# Reading an antibody interface, side chain by side chain

The target is a helix-turn-helix transcriptional regulator from Nisaea, possibly one domain of a larger protein. Its site spans helices and loops, mixing charged side chains with hydrophobic ones. The binder is an antibody Fv, numbered sequentially along each chain.

Target sequence: MTSGEFKKLRKFLKLSQKEMAEALGLKRRMIQYYEKGERDGESLDIPKAVELACYALAAGVREYTFVAPKSPPKRAEISAL

Starting design: VH: EVQLQQSGPGLVKPSQTLSLTCAISGDSISSSLASWNWIRQSPSRGLEWLGRTRYRSSWRNDYAVSVKSRITINPDTSKNQFSLQLNSVTPEDTAVYYCARIHIPLDLLGDEEIKVVWGQGTMVTVSS VL: QAVVTQPASVSGSPGQSITISCTGTSSDDENPNFVSWYQQHPGKAPKLIIYEDDERPSGISYRFSGSKSGNTASLTISGLQAEDEANYYCSSYVNGLSFGGGTKVTVL

Predicted structure:
């Protein structure tokens, strides 16, 4: 996920930087650093955990709401995902 | 605990080079979470950032526009210290010079605080 | 060069609240220009008291608070005490670290 993609997602969701921070459970300053792609002139990548959290927001998920399937997926199906 | 100890002459003649050193204890100059800064203070200019050096896969320097043609900041990994050289000094360079470590933590949530540690300061007078 | 502007002096009586302004920070979503505040007593190095507009380092009294609205950052000192008499500087990182001219706080 690029800094540009992160910013586009926030604008698509119509969230302020503060509201995005609250939705992700991050400090406001982290949203600003991820959107800029740097922190005080130091390059900054978006962590995988934050990227997956952004995917959940894009899918309309704001909280943990896992509903277990009737049977667990097979190991081969997990590997293919 | 991180501590910064400054050394260097307190009197420099006009047109010469001001040279100061900052020794680091309690951290490595190669720390990826730190930057090593020079800041000066005078009655006429107040607090003025001069520049920094830091290690981020390679040594990187930033200099203030006001001094960038005259300044050099060098790390010395073997002595765990960094230096300031300011060329062609004038009386307007008279100030108290500080070195400072600025620590910016790597945390996913942004919950860890920024820390700044200062050297003791060195009064440098530029006079004939 | 972006210049941040502070009042030269602010005074208050013990127990009162005072506010120091730092004006001229151009902040938007792309360039937040976070503000820090430093306290400096005579003959001492500056000490960080607020960073990133409103965050307080550990060991700093809750009497110190920061805020920012538009182009103006503010430092508020509540319950003013004699030891709060010092110079206060705002700073921002805009193409390097910039400091305001400083504000002398006098406790009456």
């Amino acid at each position: 996920m690029t800094s540009g993609e992160f910013k586009k997602l926030r604008k698509f969701l119509k969230l302020s930087q503060k509201e995005m921070a609250e939705a992700l459970g991050l400090k406001r300053r982290m949203i600003q650093y991820y959107e800029k792609g740097e922190r005080d002139g130091e390059s900054l990548d978006i962590p995988k955990a934050v990227e997956l959290a952004c995917y959940a927001l894009a899918a309309g998920v704001r909280e943990y709401t896992f509903v277990a399937p009737k049977s667990p997926p097979k190991r081969a199906e997990i590997s293919a995902l | 605990e991180v501590q910064l100890q400054q050394s260097g002459p307190g009197l420099v003649k006009p047109s010469q080079t001001l040279s100061l050193t900052c020794a680091i204890s309690g951290d490595s100059i190669s720390s990826s979470l730190a930057s090593w800064n020079w800041i000066r203070q005078s009655p006429s200019r107040g607090l003025e950032w001069l520049g920094r050096t830091r290690y981020r896969s390679s040594w990187r320097n930033d200099y203030a526009v006001s001094v960038k043609s005259r300044i050099t900041i060098n790390p010395d990994t073997s002595k765990n210290q960094f230096s300031l050289q300011l060329n062609s000094v004038t009386p307007e360079d008279t100030a108290v010079y500080y070195c400072a470590r600025i620590h910016i933590p790597l945390d996913l949530l942004g919950d860890e605080e920024i820390k700044v540690v200062w050297g003791q300061g060195t009064m440098v007078t530029v006079s004939s | 060069q972006a210049v941040v502007t502070q009042p030269a002096s602010v005074s208050g009586s013990p127990g009162q609240s005072i506010t120091i302004s730092c004006t001229g920070t151009s902040s938007d979503d792309e360039n937040p220009n976070f503000v820090s505040w430093y306290q400096q007593h005579p003959g001492k190095a500056p000490k960080l008291i607020i960073y990133e507009d409103d965050e307080r380092p550990s060991g700093i009294s809750y009497r110190f608070s920061g805020s920012k609205s538009g182009n103006t950052a503010s430092l508020t000192i509540s319950g003013l005490q004699a030891e709060d008499e010092a110079n206060y500087y705002c700073s921002s990182y805009v193409n390097g670290l910039s400091f305001g001219g400083g504000t002398k706080v006098t406790v009456l």

At the outset, heavy-chain CDR-H2 arginines meet the target's Asp40 and Glu42, while CDR-H3 reaches its Leu26, Arg39 and Pro47. Acidic light-chain residues face basic target residues, including Lys7, Lys27 and Arg29.

Every structure and every shift in binding described here comes from computation, not experiment. Each mutant is made from, and compared with, the current lead, initially the starting design.

## 1. Light-chain E52D

Light-chain E52D gives a better predicted binder and becomes the current lead. In CDR-L2, Glu52 forms salt bridges with the target's Arg29 and Arg39 and a hydrogen bond with its Tyr33. Asp keeps all three and trades packing on Arg29 for a backbone hydrogen bond, although it lies near the like-charged target Asp40. The shorter acid may allow a closer fit, as heavy-chain Ile104 and Leu106 also gain packing.

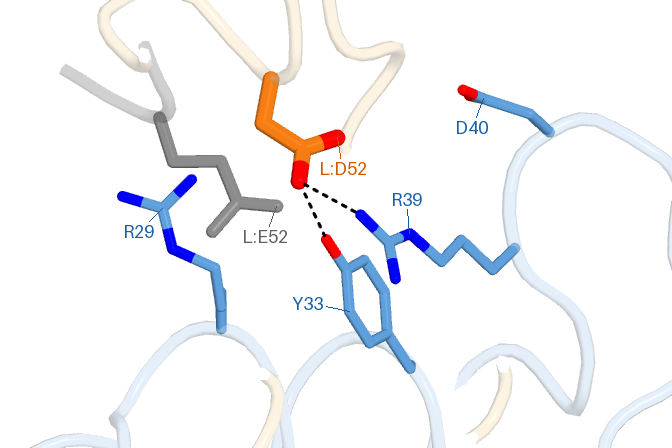
Light-chain E52D with target Arg29, Tyr33, Arg39 and Asp40; close-ups show the old side chain gray, the new one orange and target residues blue. Only one of the repeated predictions is pictured each time, with dashes for its possible hydrogen bonds; some don't hold up in repeat predictions, and the text doesn't count them.

## 2. Heavy-chain L109M and light-chain D52E

Heavy-chain L109M with light-chain D52E scores below the current lead. In CDR-H3, Met109 packs against target Leu26, which Leu only grazes. The restored light-chain Glu52 keeps its salt bridge to target Arg29 but loses the bonds to Arg39 and Tyr33. This fits a preference for Asp, though the methionine's share is unknown.

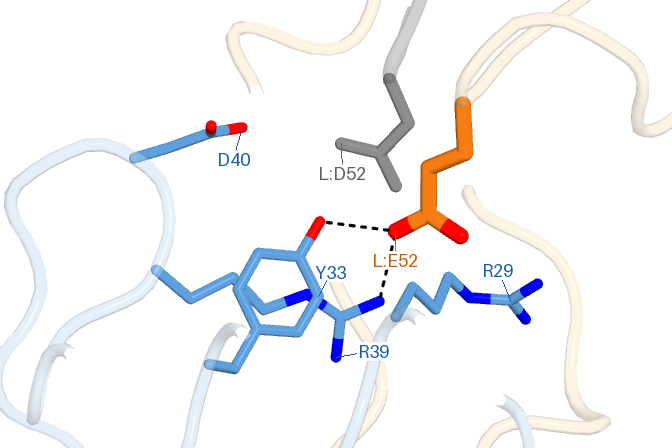
Light-chain D52E with target Arg29, Tyr33, Arg39 and Asp40.

## 3. Heavy-chain I104R

Heavy-chain I104R leaves predicted binding about level and is not kept. Ile104 in CDR-H3 rests against the target's Arg39, Asp40 and Glu42. Arg gains a salt bridge to Asp40 and hydrogen bonds to Tyr33 and Arg39, but places its positive charge beside Arg39. Gains and costs plausibly cancel.

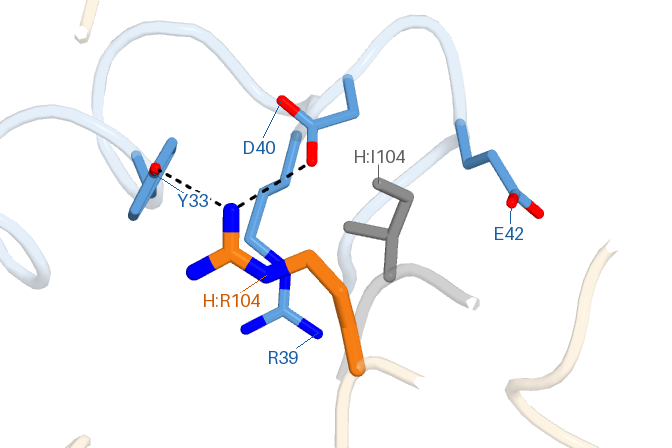
Heavy-chain I104R with target Tyr33, Arg39, Asp40 and Glu42.

## 4. Heavy-chain E112R

Heavy-chain E112R is predicted to be helpful and joins the current lead. Glu112 in CDR-H3 only brushes target Arg39, whereas Arg makes a backbone hydrogen bond with it, despite approaching the like-charged target Lys27. Heavy-chain Leu108 also leaves target Pro47 and settles against Met30 and Tyr33. The benefit may lie in how the whole loop sits, since charge alone would argue against this change.

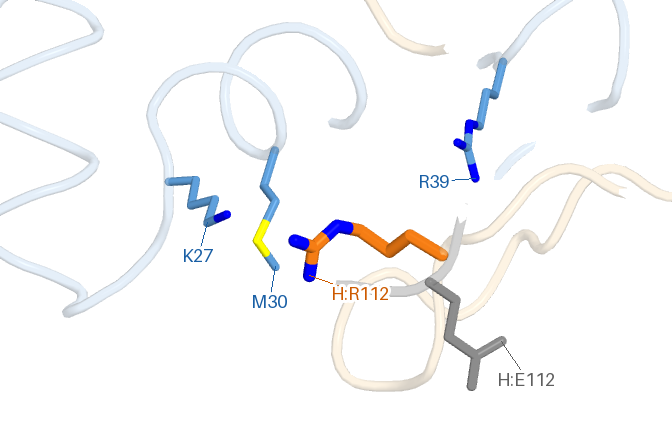
Heavy-chain E112R with target Lys27, Met30 and Arg39.

## 5. Heavy-chain L106F

Heavy-chain L106F makes a much poorer predicted binder and is dropped. Leu106 in CDR-H3 lies against the target's Glu42 and Leu44. Phe keeps Leu44 and reaches Met30, Tyr33 and Tyr34, but heavy-chain Leu108 loses those same three partners. The ring appears to displace a well-placed neighbour.

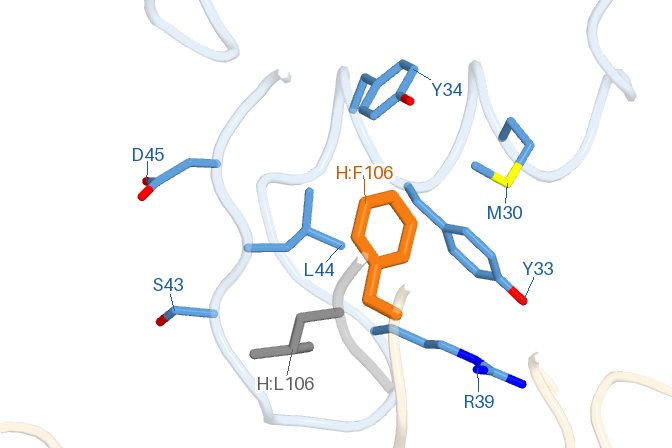
Heavy-chain L106F with target Met30, Tyr33, Tyr34, Arg39 and Leu44 among the surrounding residues.

## 6. Light-chain D54S

Light-chain D54S is predicted to be harmless but no improvement, so Asp stays. This CDR-L2 residue forms a salt bridge with target Arg29, which Ser hardly reaches. The bridge seems dispensable, perhaps because other acidic residues lie nearby in the loop.

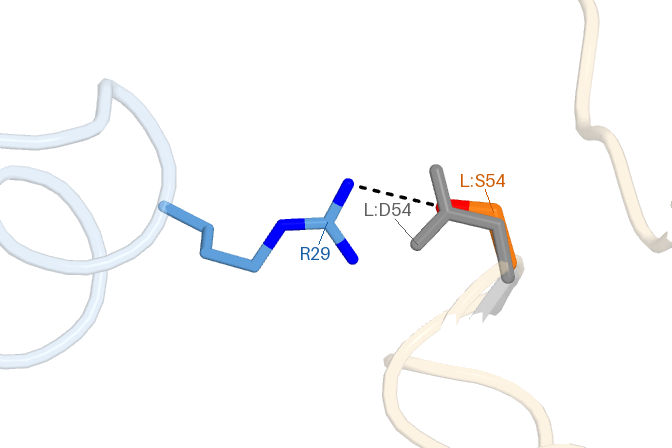
Light-chain D54S with target Arg29.

## 7. Heavy-chain P105E

Heavy-chain P105E scores far below the current lead. Pro105 in CDR-H3 makes a backbone hydrogen bond with target Arg39, while Glu finds no lasting partner. The binder shifts position, and heavy-chain Ile104 and Leu106 lose packing. Proline restricts the backbone, so it may hold this loop in shape.

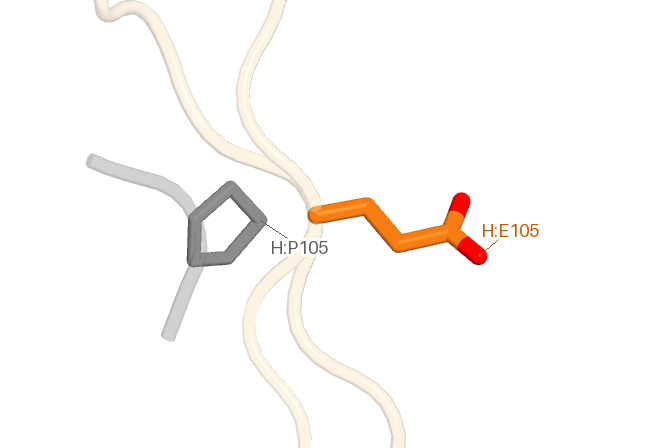
Heavy-chain P105E, with the old binder laid onto the new pose and no target residue near enough to draw.

## 8. Light-chain P32Q

With light-chain P32Q, predicted binding is essentially unchanged, and the current lead stands. Pro32 in CDR-L1 packs against target Gln32 and makes a backbone hydrogen bond with target Lys36. The replacement only skims both, suggesting that these contacts contribute little.

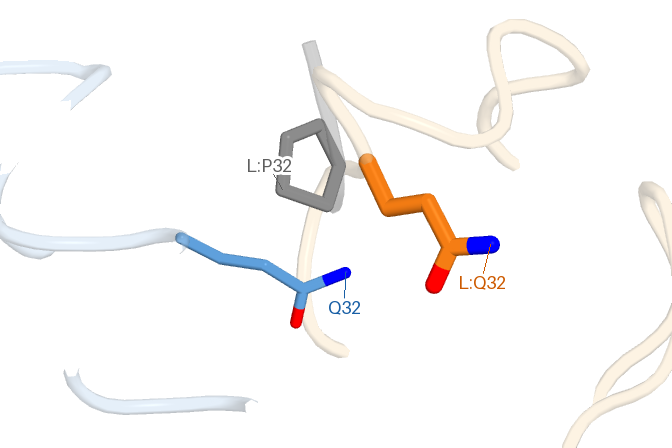
Light-chain P32Q with target Gln32.

## 9. Light-chain F34G and Y93W

Together, light-chain F34G and Y93W yield a better predicted binder, and both are carried forward. Phe34 in CDR-L1 packs against the target's Arg29, Gln32 and Tyr33; Gly gives this up for a backbone hydrogen bond with Tyr33. In CDR-L3, Trp93 covers target Asp40 and Gly41, as Tyr does.

Removing the phenyl ring may let CDR-L1 resettle, since light-chain Asp29 gains a salt bridge to target Lys36 and light-chain Asn31 a hydrogen bond to target Gln17. This mutant alone cannot divide the credit.

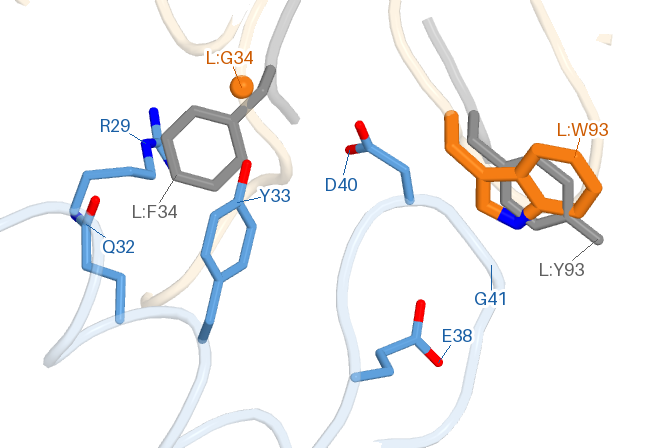
Light-chain F34G and Y93W with target Arg29, Gln32, Tyr33, Glu38, Asp40 and Gly41.

## 10. Heavy-chain R112E

The reversal heavy-chain R112E is predicted to be very harmful, so Arg stays. Arg112 packs against target Met30 and makes a backbone hydrogen bond with Arg39, whereas Glu holds no stable contact. Heavy-chain Leu108 slips from target Met30 and Tyr33 back to Pro47. This mirrors mutant 4 and supports the idea that the arginine helps position the loop.

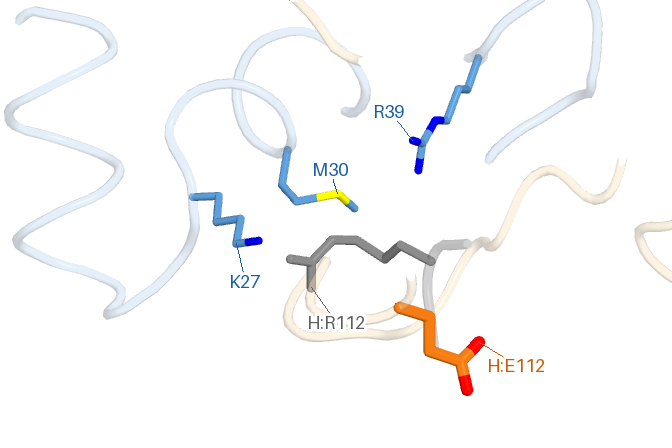
Heavy-chain R112E with target Lys27, Met30 and Arg39.

## 11. Heavy-chain I104D

Heavy-chain I104D is a far poorer predicted binder than the current lead. Asp gains a salt bridge to target Arg39, but gives up Ile's packing on Asp40 and Glu42 and sits close to Asp40's negative charge. Heavy-chain Arg52 and Arg54 also lose their hydrogen bonds to target Gly41. Since Arg is tolerated here, the trouble is probably an acid facing an acidic loop, more than charge as such.

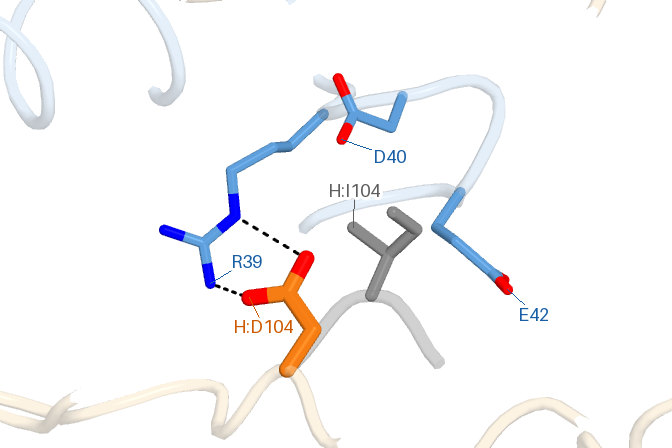
Heavy-chain I104D with target Arg39, Asp40 and Glu42.

## 12. Heavy-chain I114M and light-chain E55A

Combining heavy-chain I114M with light-chain E55A scores well below the current lead, by a large margin. Ile114 in CDR-H3 leans on target Arg39, while Met makes no consistent contact. In CDR-L2, Ala cannot keep Glu55's salt bridge to target Lys27. Either loss, or both, could be responsible.

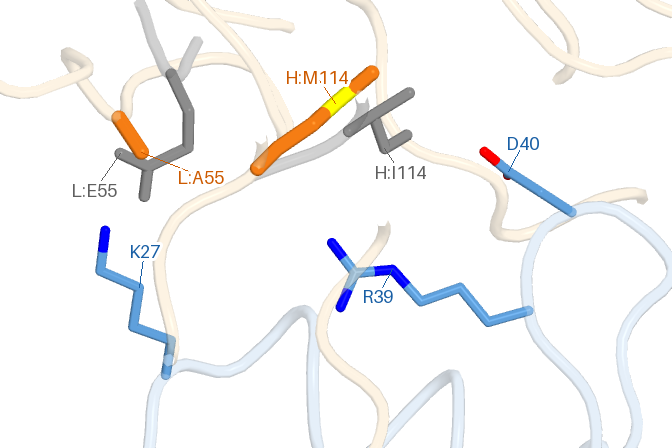
Heavy-chain I114M and light-chain E55A with target Lys27, Arg39 and Asp40.

## 13. Heavy-chain I104V

Heavy-chain I104V is predicted to be neutral, and Ile is retained. Val, one carbon smaller, still packs against target Arg39 and Asp40 but no longer against Glu42. That extra reach appears unnecessary.

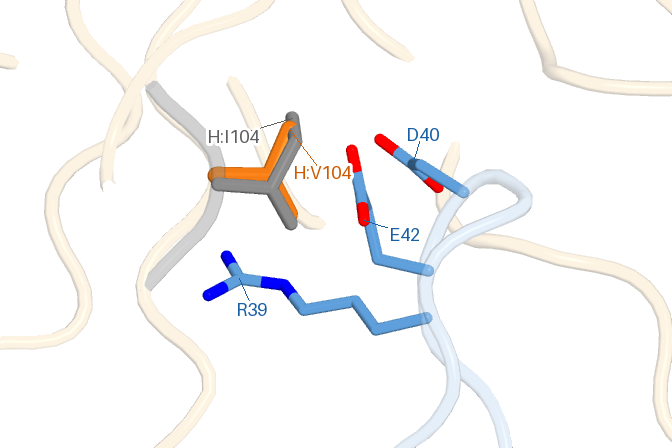
Heavy-chain I104V with target Arg39, Asp40 and Glu42.

## 14. Heavy-chain P105A and L108E

Heavy-chain P105A plus L108E is predicted to be severely harmful, and neither is kept. Pro105's backbone hydrogen bond with target Arg39 disappears, as does Leu108's packing against Met30, Tyr33, Tyr34 and Arg39. Neither replacement keeps a dependable contact. A carboxylate is a poor match for that largely hydrophobic patch, but losing the proline may also matter.

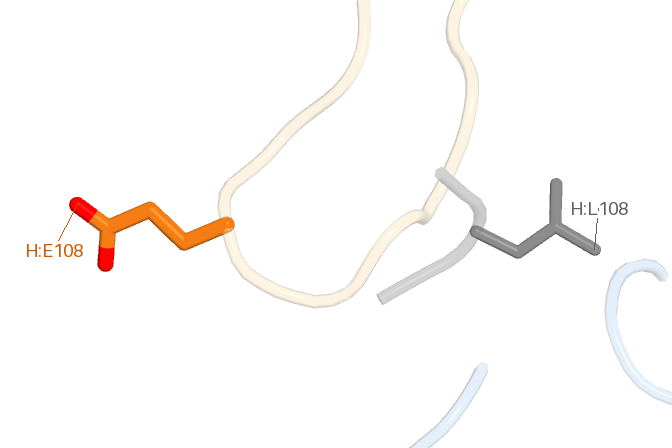
Heavy-chain L108E, with the old binder laid onto the new pose and no target residue near enough to draw.

## 15. Light-chain W93Y

Light-chain W93Y scores about level with the current lead, which keeps Trp. Both rings lie against target Asp40 and Gly41. Because this undoes half of mutant 9 at no clear cost, light-chain F34G is the likely source of that predicted gain.

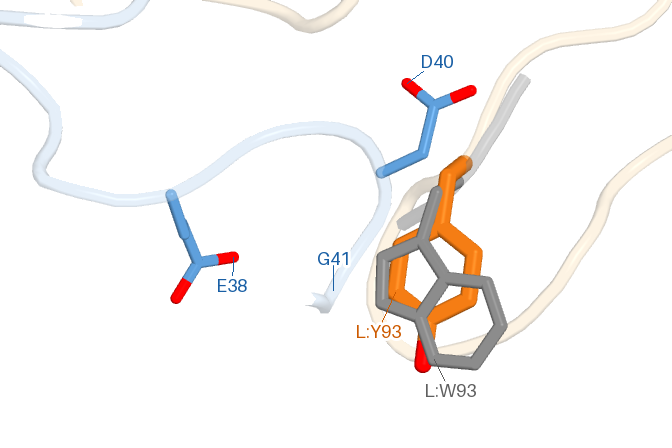
Light-chain W93Y with target Glu38, Asp40 and Gly41.

## 16. Heavy-chain L109S and light-chain W93H

A much poorer predicted binder results from heavy-chain L109S with light-chain W93H, so both are discarded. In the current lead, Leu109 packs against target Pro47 and Val50; the small, polar Ser merely grazes Met30. His93 keeps Trp's packing and adds a hydrogen bond to the backbone of target Asp40, while heavy-chain Arg52 loses its salt bridge to target Glu42. The missing leucine is a plausible cause, but the two changes are not separated.

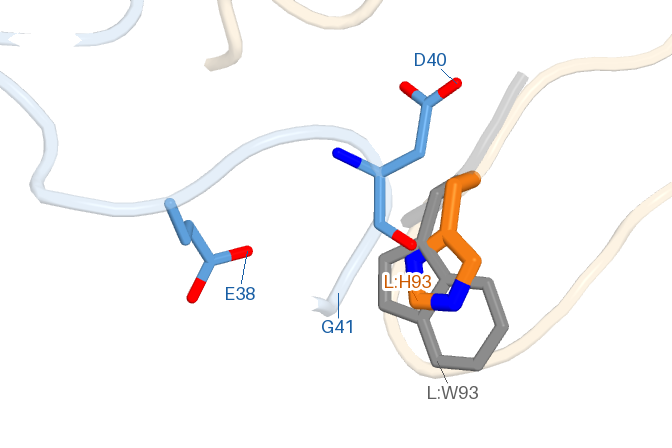
Light-chain W93H with target Glu38, Asp40 and Gly41.

## 17. Light-chain E30D and N33G

Light-chain E30D with N33G makes no real difference to predicted binding and is not adopted. In CDR-L1, Asp30 preserves Glu's salt bridge to target Lys7 and adds a backbone hydrogen bond with Gln17. Gly33 loses Asn's contacts with target Lys36 and Asp40. The changes may be individually minor or may offset each other.

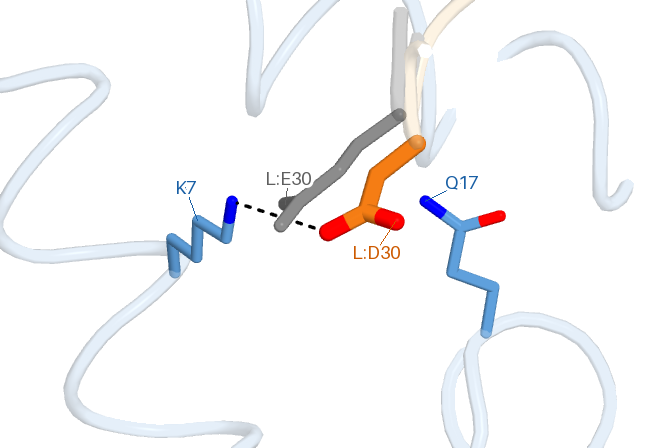
Light-chain E30D with target Lys7 and Gln17.

## 18. Light-chain E30K

Light-chain E30K is predicted to be harmless, without improving on the current lead. Reversing the charge removes the salt bridge to target Lys7, leaving only glancing contact with Lys7, Gln17 and Gln32. That ion pair seems to contribute little.

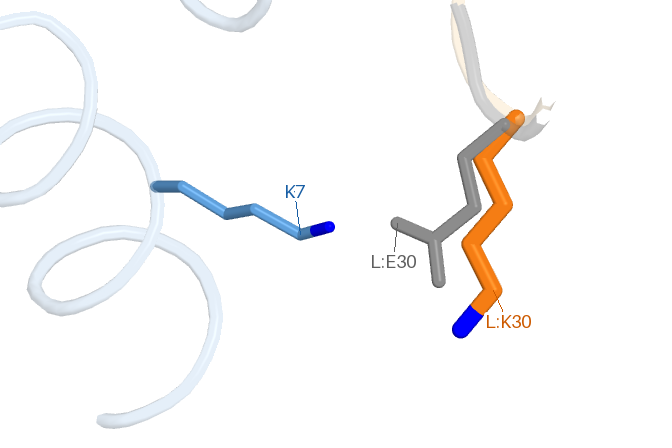
Light-chain E30K with target Lys7.

## The best design

Mutant 9 is the best overall, carrying heavy-chain E112R and light-chain E52D, F34G and Y93W. It is a far better predicted binder than the starting design, and its interface is modelled with confidence.

Final design: VH: EVQLQQSGPGLVKPSQTLSLTCAISGDSISSSLASWNWIRQSPSRGLEWLGRTRYRSSWRNDYAVSVKSRITINPDTSKNQFSLQLNSVTPEDTAVYYCARIHIPLDLLGDREIKVVWGQGTMVTVSS VL: QAVVTQPASVSGSPGQSITISCTGTSSDDENPNGVSWYQQHPGKAPKLIIYDDDERPSGISYRFSGSKSGNTASLTISGLQAEDEANYYCSSWVNGLSFGGGTKVTVL

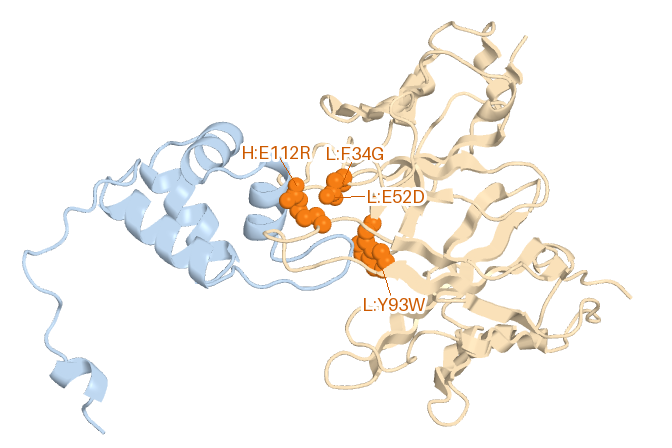
The whole final complex, with the target pale blue, the binder pale orange and side chains that differ from the start as orange spheres.

## What this target wants from a binder

The predictions favor a CDR-H3 that wraps target Arg39 and covers the hydrophobic surface nearby. In the heavy chain, that means Pro105, Arg112 and Leu106, with Ile or Val at 104, where Arg is also tolerated. Heavy-chain Leu108 covers target Met30, Tyr33 and Tyr34, Leu109 covers target Pro47 and Val50, and Ile114 rests on target Arg39. These three look worth keeping, although they are changed only alongside other residues. Heavy-chain Arg52, Arg54 and Arg56 pair with target Glu42 but remain untested.

In the light chain, the predictions favor a short acid at 52, facing target Arg39 and Tyr33, probably Gly at 34, and either Tyr or Trp at 93. Light-chain positions 30, 32 and 54 accept the replacements tried.

The predictions argue against acids at heavy-chain 104, 105 and 112, and against a bulky Phe at 106. A new contact is a poor bargain when it unseats the neighbouring residues of CDR-H3.